The target is a DUF1027 domain-containing protein from the Terrabacteria group.

Target sequence: MIIETEVGSFEIVKNYRDAFDITKFVERYVDVAFDRYTYIVGDMASDILRLRGFSQDPKGVNGYKKIPDYINESCNHNCPFYVLKRIKKEQVKV

Starting nanobody, numbered sequentially along the chain: QVQLQESGGGLVQAGGSLRLSCAASGNRISRFSNGWYRQAPGKERELVAGIRRKGETNYADSVKGRFTISRDNAKNTVYLQMNSLKPEDTAVYYCAVVVLIRTSGGEEYNYWGQGTQVTVSS

Predicted starting complex, target first:
Amino acid sequence: MIIETEVGSFEIVKNYRDAFDITKFVERYVDVAFDRYTYIVGDMASDILRLRGFSQDPKGVNGYKKIPDYINESCNHNCPFYVLKRIKKEQVKV
Amino acid sequence: QVQLQESGGGLVQAGGSLRLSCAASGNRISRFSNGWYRQAPGKERELVAGIRRKGETNYADSVKGRFTISRDNAKNTVYLQMNSLKPEDTAVYYCAVVVLIRTSGGEEYNYWGQGTQVTVSS
Repeated sequence: MIIETEVGSFEIVKNYRDAFDITKFVERYVDVAFDRYTYIVGDMASDILRLRGFSQDPKGVNGYKKIPDYINESCNHNCPFYVLKRIKKEQVKV
Repeated sequence: QVQLQESGGGLVQAGGSLRLSCAASGNRISRFSNGWYRQAPGKERELVAGIRRKGETNYADSVKGRFTISRDNAKNTVYLQMNSLKPEDTAVYYCAVVVLIRTSGGEEYNYWGQGTQVTVSS
């Protein structure tokens, strides 16, 4: 599923245990922290949404191939999580 | 959850001005896109003005140059300054917080106020 939001257009690549809440995602999105990332992972490990950005460069310090390790470390006990992939960086009219 | 309360509507003569306010609670509206919509009797609701999270604005062609949307983040309030009002501007005006603009399935997700009536007499 593809979503268009104020902070970008995304494909929902993974939505484990129905973790995705659009209002909380947009609320927690910090432009300077996430605008540069192609992938955004949200997890509910502490019942509070935490967002983490990952780059499209798989070999980078924050490369998307590190997402599985991040999930394993942050989502003890099968916590709900999601993975978004940014599709467009162009502005979307309201 | 976002709760929105419009105010500032009323009766005004053509050529006059009004300023609508939309006070929000329950969340900071600056994290979302905000918009003003209007609906006249017998017509569909239409977007009048929008302001993006980063402050970029857009307007319906029918109001460009006459209406200005703005946002006061400290007051958690969105405004619509309406100048050079015409009888055609008569409608109920609704404030909206746009959380999801659109999905690939066409779904939208907005929070709405109750509306405020604007009536422009000739």

All structures and binding outcomes described here are computed predictions, not measurements.

## Variant 1: E56→D + I101→L

The starting nanobody is the first template, the best design so far, on which each variant is built and against which it is judged. Its E56, in CDR2, hydrogen-bonds to target Q91. I101, in CDR3, forms a backbone hydrogen bond with target E4 and packs against E4, T5 and V92.

The variant is predicted to bind more weakly and has no reliable pose. Aspartate may be too short to reach Q91, and leucine may suit the strand-like pairing less well than β-branched isoleucine.

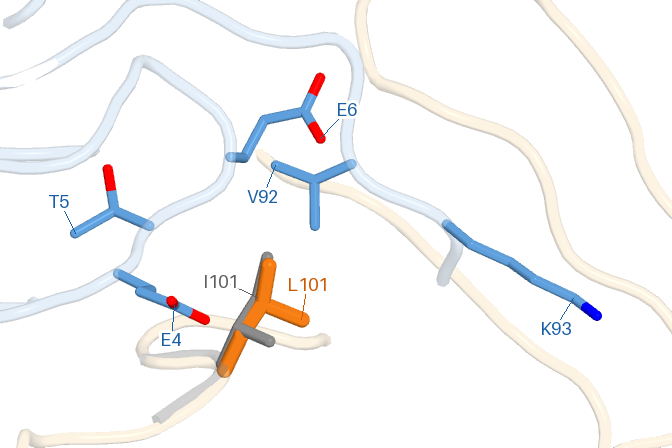
I101→L beside target E4, T5 and V92, with the old side chain gray, the new one orange and target residues blue. Throughout, dashed lines are the polar contacts of just the one model drawn; the discussion ignores those that don't recur across predictions.

## Variant 2: E56→T + I101→D

The same two nanobody positions change, one facing target Q91 and the other E4, T5 and V92. Predicted binding is much weaker, and the model cannot place the nanobody with confidence. Aspartate would put a negative charge beside target E4 and remove a hydrophobic contact, although the shorter side chain at 56 may also contribute.

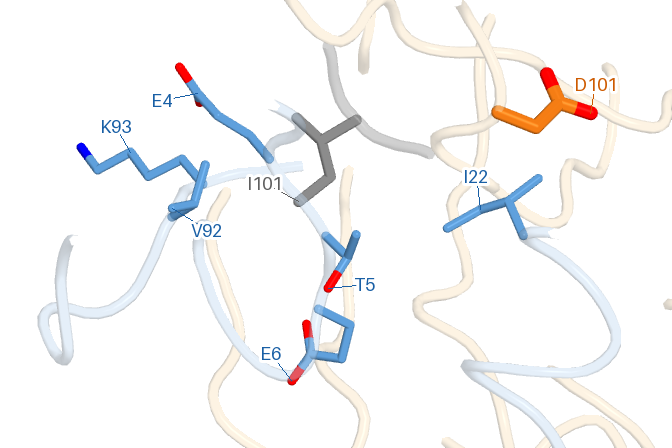
I101→D near target E4, T5 and V92, overlaid on the template pose.

## Variant 3: R52→S

R52 in CDR2 lies against target E6 and hydrogen-bonds to the backbone of V92. With serine, the nanobody is predicted to bind far more weakly, and no dependable pose emerges. This single substitution suggests that a long, positive side chain is needed to link the acidic E6 loop with the target's C-terminal segment.

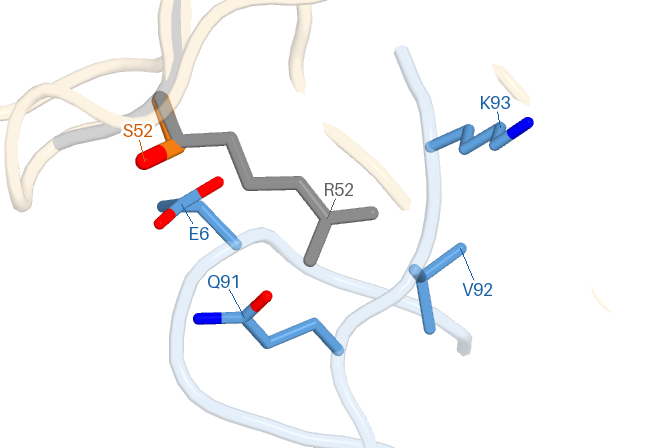
R52→S near target E6 and V92, overlaid on the template pose.

## Variant 4: R31→H + I101→D

R31 in CDR1 rests on E27 of a target helix, while I101 contacts target E4, T5 and V92. The pair is predicted to bind much more weakly, with an uncertain pose. Both variants carrying D101 fare badly, which points to the acid, but neither tests it alone.

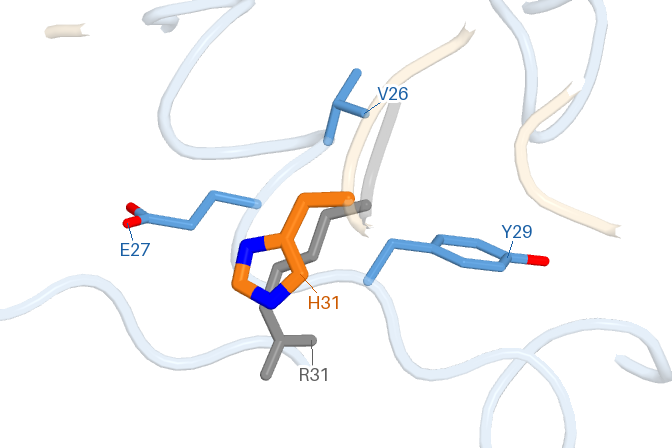
R31→H near target V26, E27 and Y29, overlaid on the template pose.

## Variant 5: I51→M + T103→V

I51 in CDR2 only grazes target V94, and T103 in CDR3 only grazes I2 and I3. Binding is predicted to be far weaker, and no trustworthy pose is found. Such marginal contacts do not explain the loss; an effect on the shape of either loop is possible.

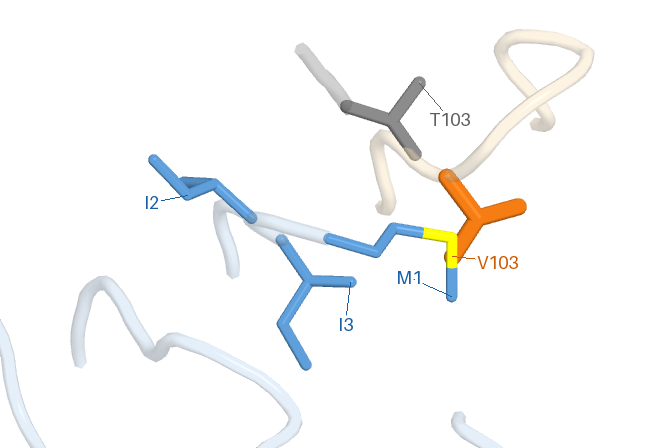
T103→V beside target M1, I2 and I3.

## Variant 6: L100→G + S104→E

In CDR3, L100 packs against target I3 and I22, and S104 hydrogen-bonds to the backbone of I2 through both its main chain and its side chain. The prediction is for weaker binding, without a settled pose. Glycine would leave the two isoleucines uncovered and loosen the loop, while glutamate cannot donate a hydrogen bond as the serine hydroxyl can.

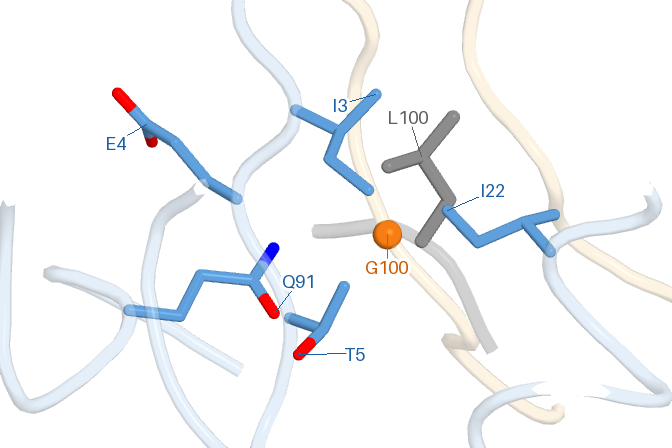
L100→G near target I3 and I22.

## Variant 7: S104→L + Y109→L

S104 holds the backbone of target I2, and Y109, further along CDR3, covers target I22. The double leucine variant is predicted to bind much more weakly, and its placement is unreliable. Losing the serine's side-chain hydrogen bond, the tyrosine's broad ring or both could account for this.

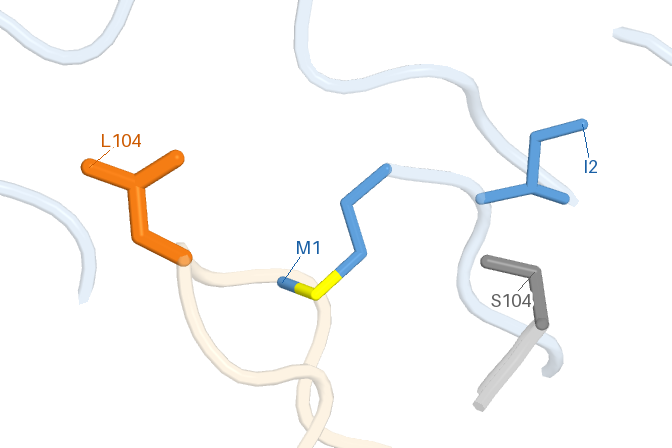
S104→L near target M1 and I2, overlaid on the template pose.

## Variant 8: V99→T + L100→W

V99 in CDR3 sits against target I22 and T23, and its neighbor L100 against I3 and I22. Here too, predicted binding weakens sharply and the pose is unresolved. Threonine brings a hydroxyl to a largely nonpolar patch, and tryptophan may be too bulky for the space between the target's strand and helix.

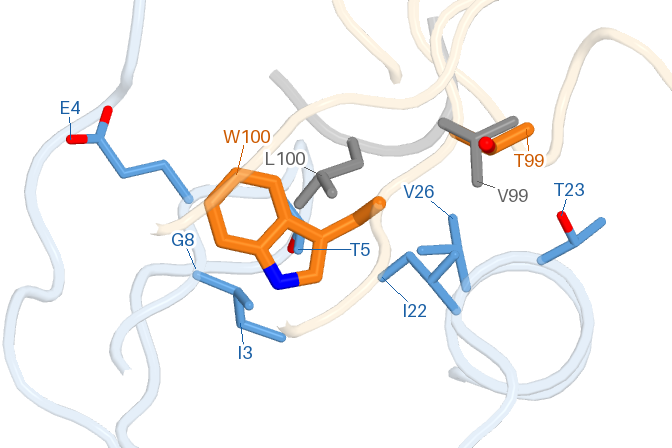
V99→T + L100→W near target I3, I22 and T23, overlaid on the template pose.

## Variant 9: V98→T + Y111→W

V98 in CDR3 has no consistent contact with the target, whereas Y111 hydrogen-bonds to target T23. This variant is predicted to bind much more tightly and becomes the template.

W111 packs against T23 in place of the hydrogen bond, and T98 still lacks a stable contact. Elsewhere, the nanobody's R31 gains a hydrogen bond to the backbone of target Y29 and K54 a salt bridge with D31, while R52 loses its packing on E6 and R53 its packing on Y29. The larger indole may cover the helix better, but an indirect effect of T98 cannot be excluded.

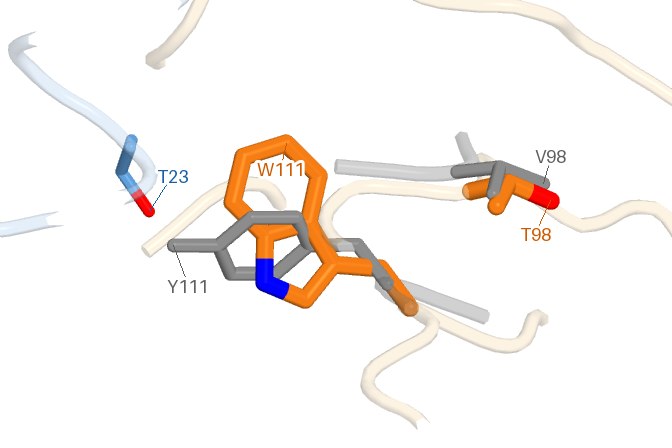
V98→T + Y111→W, shown with target T23.

## Variant 10: R31→Y + S33→F

In the new template's CDR1, R31 packs against target E27 and hydrogen-bonds to the backbone of Y29, while S33 makes only glancing contact with E6. Tighter binding is predicted, and both substitutions are carried forward.

Y31 keeps the E27 contact without the hydrogen bond, and F33 now lies against E6. The rings probably add contact area along the glutamates' nonpolar stems, though their separate contributions are unknown. A positive charge at 31 appears dispensable.

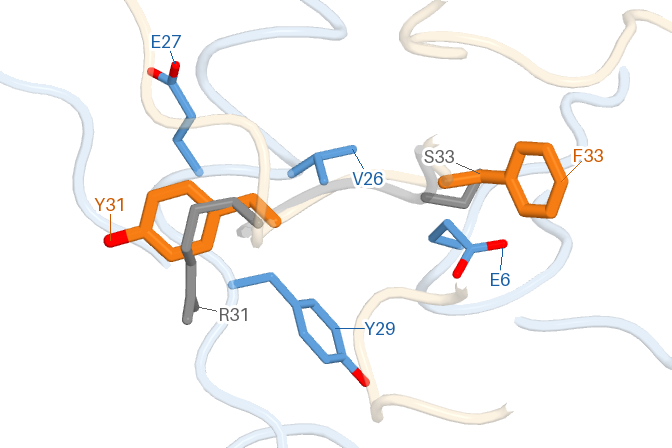
R31→Y + S33→F beside target E6, E27 and Y29.

## Variant 11: F33→Y

The nanobody's newly introduced F33 packs against target E6. With a hydroxyl added to the ring, the design is predicted to bind more tightly and takes over as the template.

Y33 touches both E6 and V94 of the target. In addition, R52 regains its hydrogen bond to the backbone of target V92, and I101 packs against V94. The hydroxyl has no identified hydrogen bond, so the benefit may come from extra reach that steadies the target's C-terminal segment.

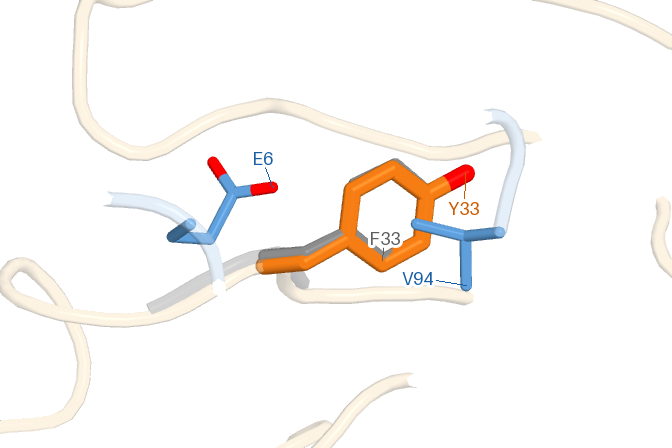
F33→Y beside target E6 and V94.

## Variant 12: R53→K + V99→A

R53 in CDR2 hydrogen-bonds through its backbone to target E6, packs against E6 and V7, hydrogen-bonds to the backbones of V26 and Y29, and forms a salt bridge with D31. V99 contacts target I22 and T23.

The result is much weaker predicted binding and no credible pose, so the template stands. Lysine keeps the charge but probably cannot reproduce the guanidinium group's spread of hydrogen bonds, and alanine would cover less of the helix.

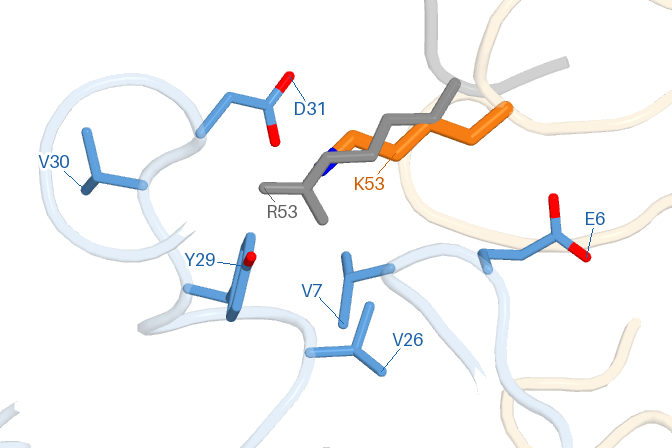
R53→K among target E6, V26, Y29 and D31.

## Variant 13: Y31→W + L100→I

Y31 rests on target E27, and L100 spans target I3 and I22. Together, the substitutions are predicted to make the nanobody bind far more weakly.

The pose shifts, with W31 touching V26 as well as E27, and I100 keeping only I3. The nanobody's N27 and F32 lose their hydrogen bond and packing, respectively, with target E27, and Y33 loses V94. The larger ring may displace CDR1, or isoleucine's earlier branch may shorten its reach toward I22.

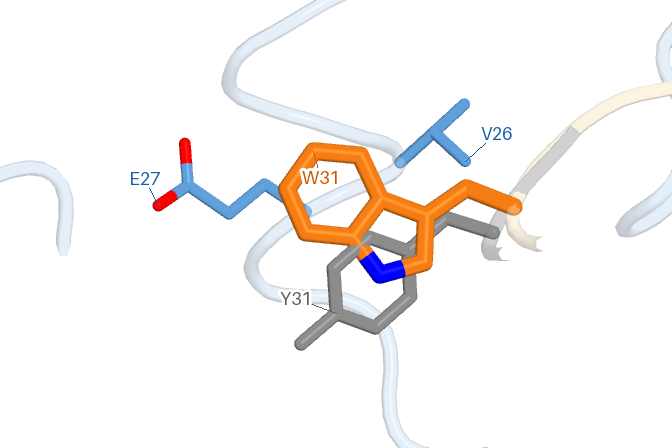
Y31→W beside target V26 and E27.

## Variant 14: R53→S

This substitution isolates the arginine that engages target E6, V7, V26, Y29 and D31. The serine variant is predicted to bind much more weakly and cannot be positioned reliably. Serine could retain the backbone hydrogen bond to E6, so the loss likely reflects the arginine side chain's charge, length and multiple hydrogen bonds.

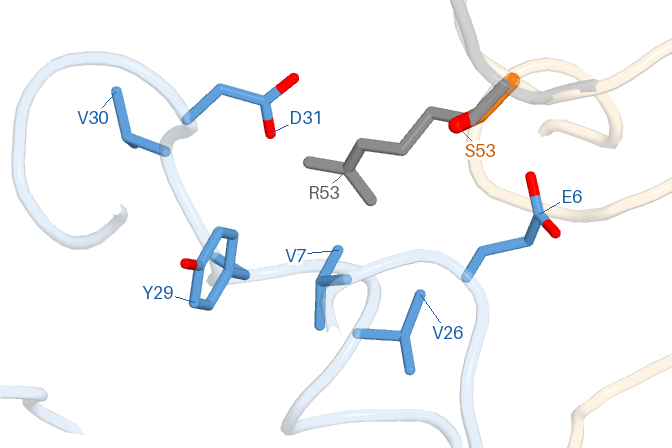
R53→S near target V26, Y29 and D31, overlaid on the template pose.

## Variant 15: Y33→M + E56→H

Y33 lies against target E6 and V94, and E56 hydrogen-bonds to target Q91. Far weaker binding is predicted for this combination.

M33 only brushes E6, and H56 makes no lasting contact. The nanobody also loses the hydrogen bonds from R52 and R102 to the backbones of target V92 and K93, along with the packing of I101 on V94. Both substitutions plausibly loosen the hold on the C-terminal segment.

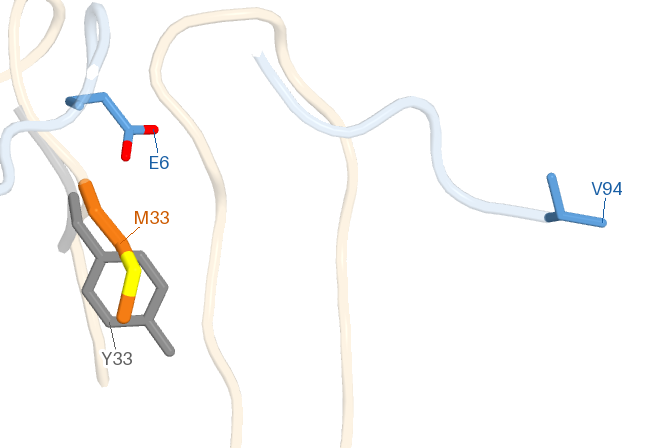
Y33→M near target E6 and V94.

## Variant 16: Y33→P

Only the nanobody's tyrosine against target E6 and V94 is replaced this time. The proline variant is predicted to bind more weakly.

P33 still packs against E6 but not V94. R52 loses its hydrogen bond to target V92, and I101 no longer packs against V92 or V94. As the comparison of phenylalanine with tyrosine also suggests, touching E6 seems to be only part of this position's role.

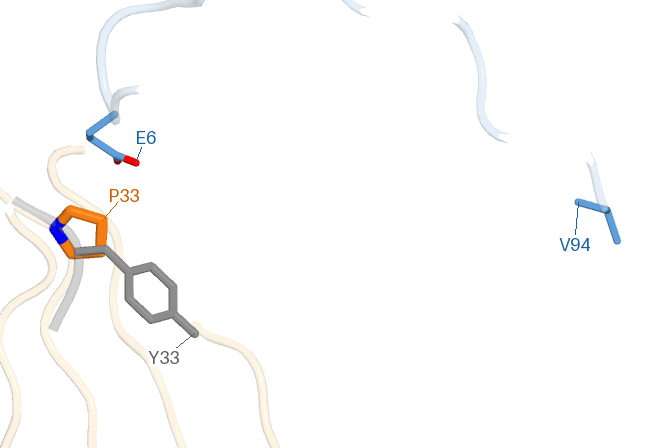
Y33→P near target E6 and V94.

## Variant 17: R102→N

R102 in CDR3 engages target E4 through a backbone hydrogen bond, packing and a salt bridge, and also hydrogen-bonds to the backbone of K93. Asparagine leaves the nanobody with much weaker predicted binding.

N102 retains only the packing against E4. V99, I101 and S104 also lose their packing on target T23, V94 and I2, respectively. The arginine therefore seems to hold much of CDR3 in register, which a short, neutral amide cannot do.

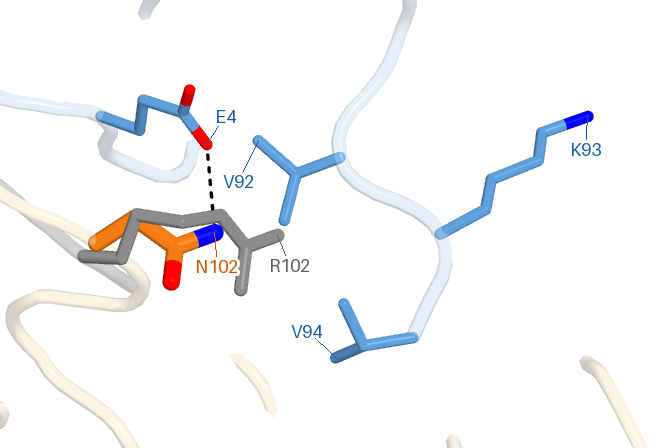
R102→N near target E4 and K93.

## Variant 18: L100→K + T103→M

L100 packs against target I3 and I22, and T103 against target M1. The variant is predicted to bind far more weakly.

K100 merely skims target E4, T5, I22 and K93, while M103 keeps the M1 contact. F32 gains packing on target T23, but R52 and I101 lose their contacts with V92, and R102 loses its backbone hydrogen bond with E4. A charge on the hydrophobic patch is the likelier cause, although it is not tested separately.

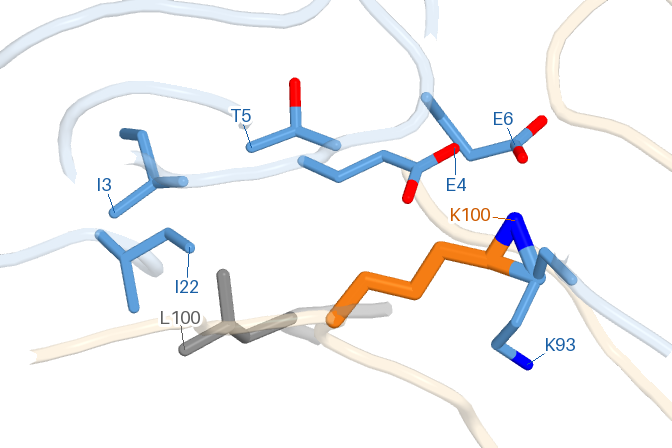
L100→K near target I3, E4 and I22.

## What the predictions favor

The best design overall is variant 11, which carries R31→Y + S33→Y + V98→T + Y111→W. It is predicted to bind much more tightly than the starting nanobody, and its interface is modelled with confidence.

Final sequence: QVQLQESGGGLVQAGGSLRLSCAASGNRISYFYNGWYRQAPGKERELVAGIRRKGETNYADSVKGRFTISRDNAKNTVYLQMNSLKPEDTAVYYCAVTVLIRTSGGEEYNWWGQGTQVTVSS

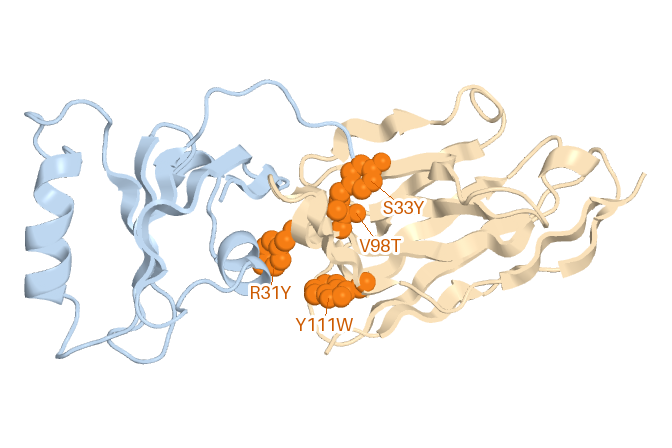
The final complex, with the target pale blue, the nanobody pale orange and the side chains that differ from the start as orange spheres.

The predictions favor a CDR3 that pairs with the target's N-terminal strand, through backbone hydrogen bonds from I101 and R102 to target E4 and from S104 to I2. Medium-sized aliphatic residues at nanobody positions 99 to 101 cover target I3, I22 and V92. Variants that place glycine, bulk or charge here all fare worse, though each also carries a second substitution.

Single substitutions give the clearest support for arginines at nanobody positions 52, 53 and 102. In the final model, these form salt bridges with target E6, D31 and E4, respectively, while also hydrogen-bonding to the target backbone. Short polar replacements are strongly disfavored.

Around this core, the predictions favor tyrosine at nanobody position 33, where it reaches both target E6 and V94. Y31 against target E27, W111 against T23 and T98, which touches V94 in the final model, are supported only as members of pairs. Even conservative changes to the existing core appear risky, and the favored binder keeps its arginines and aliphatic contacts while adding well-fitted aromatic rings around them.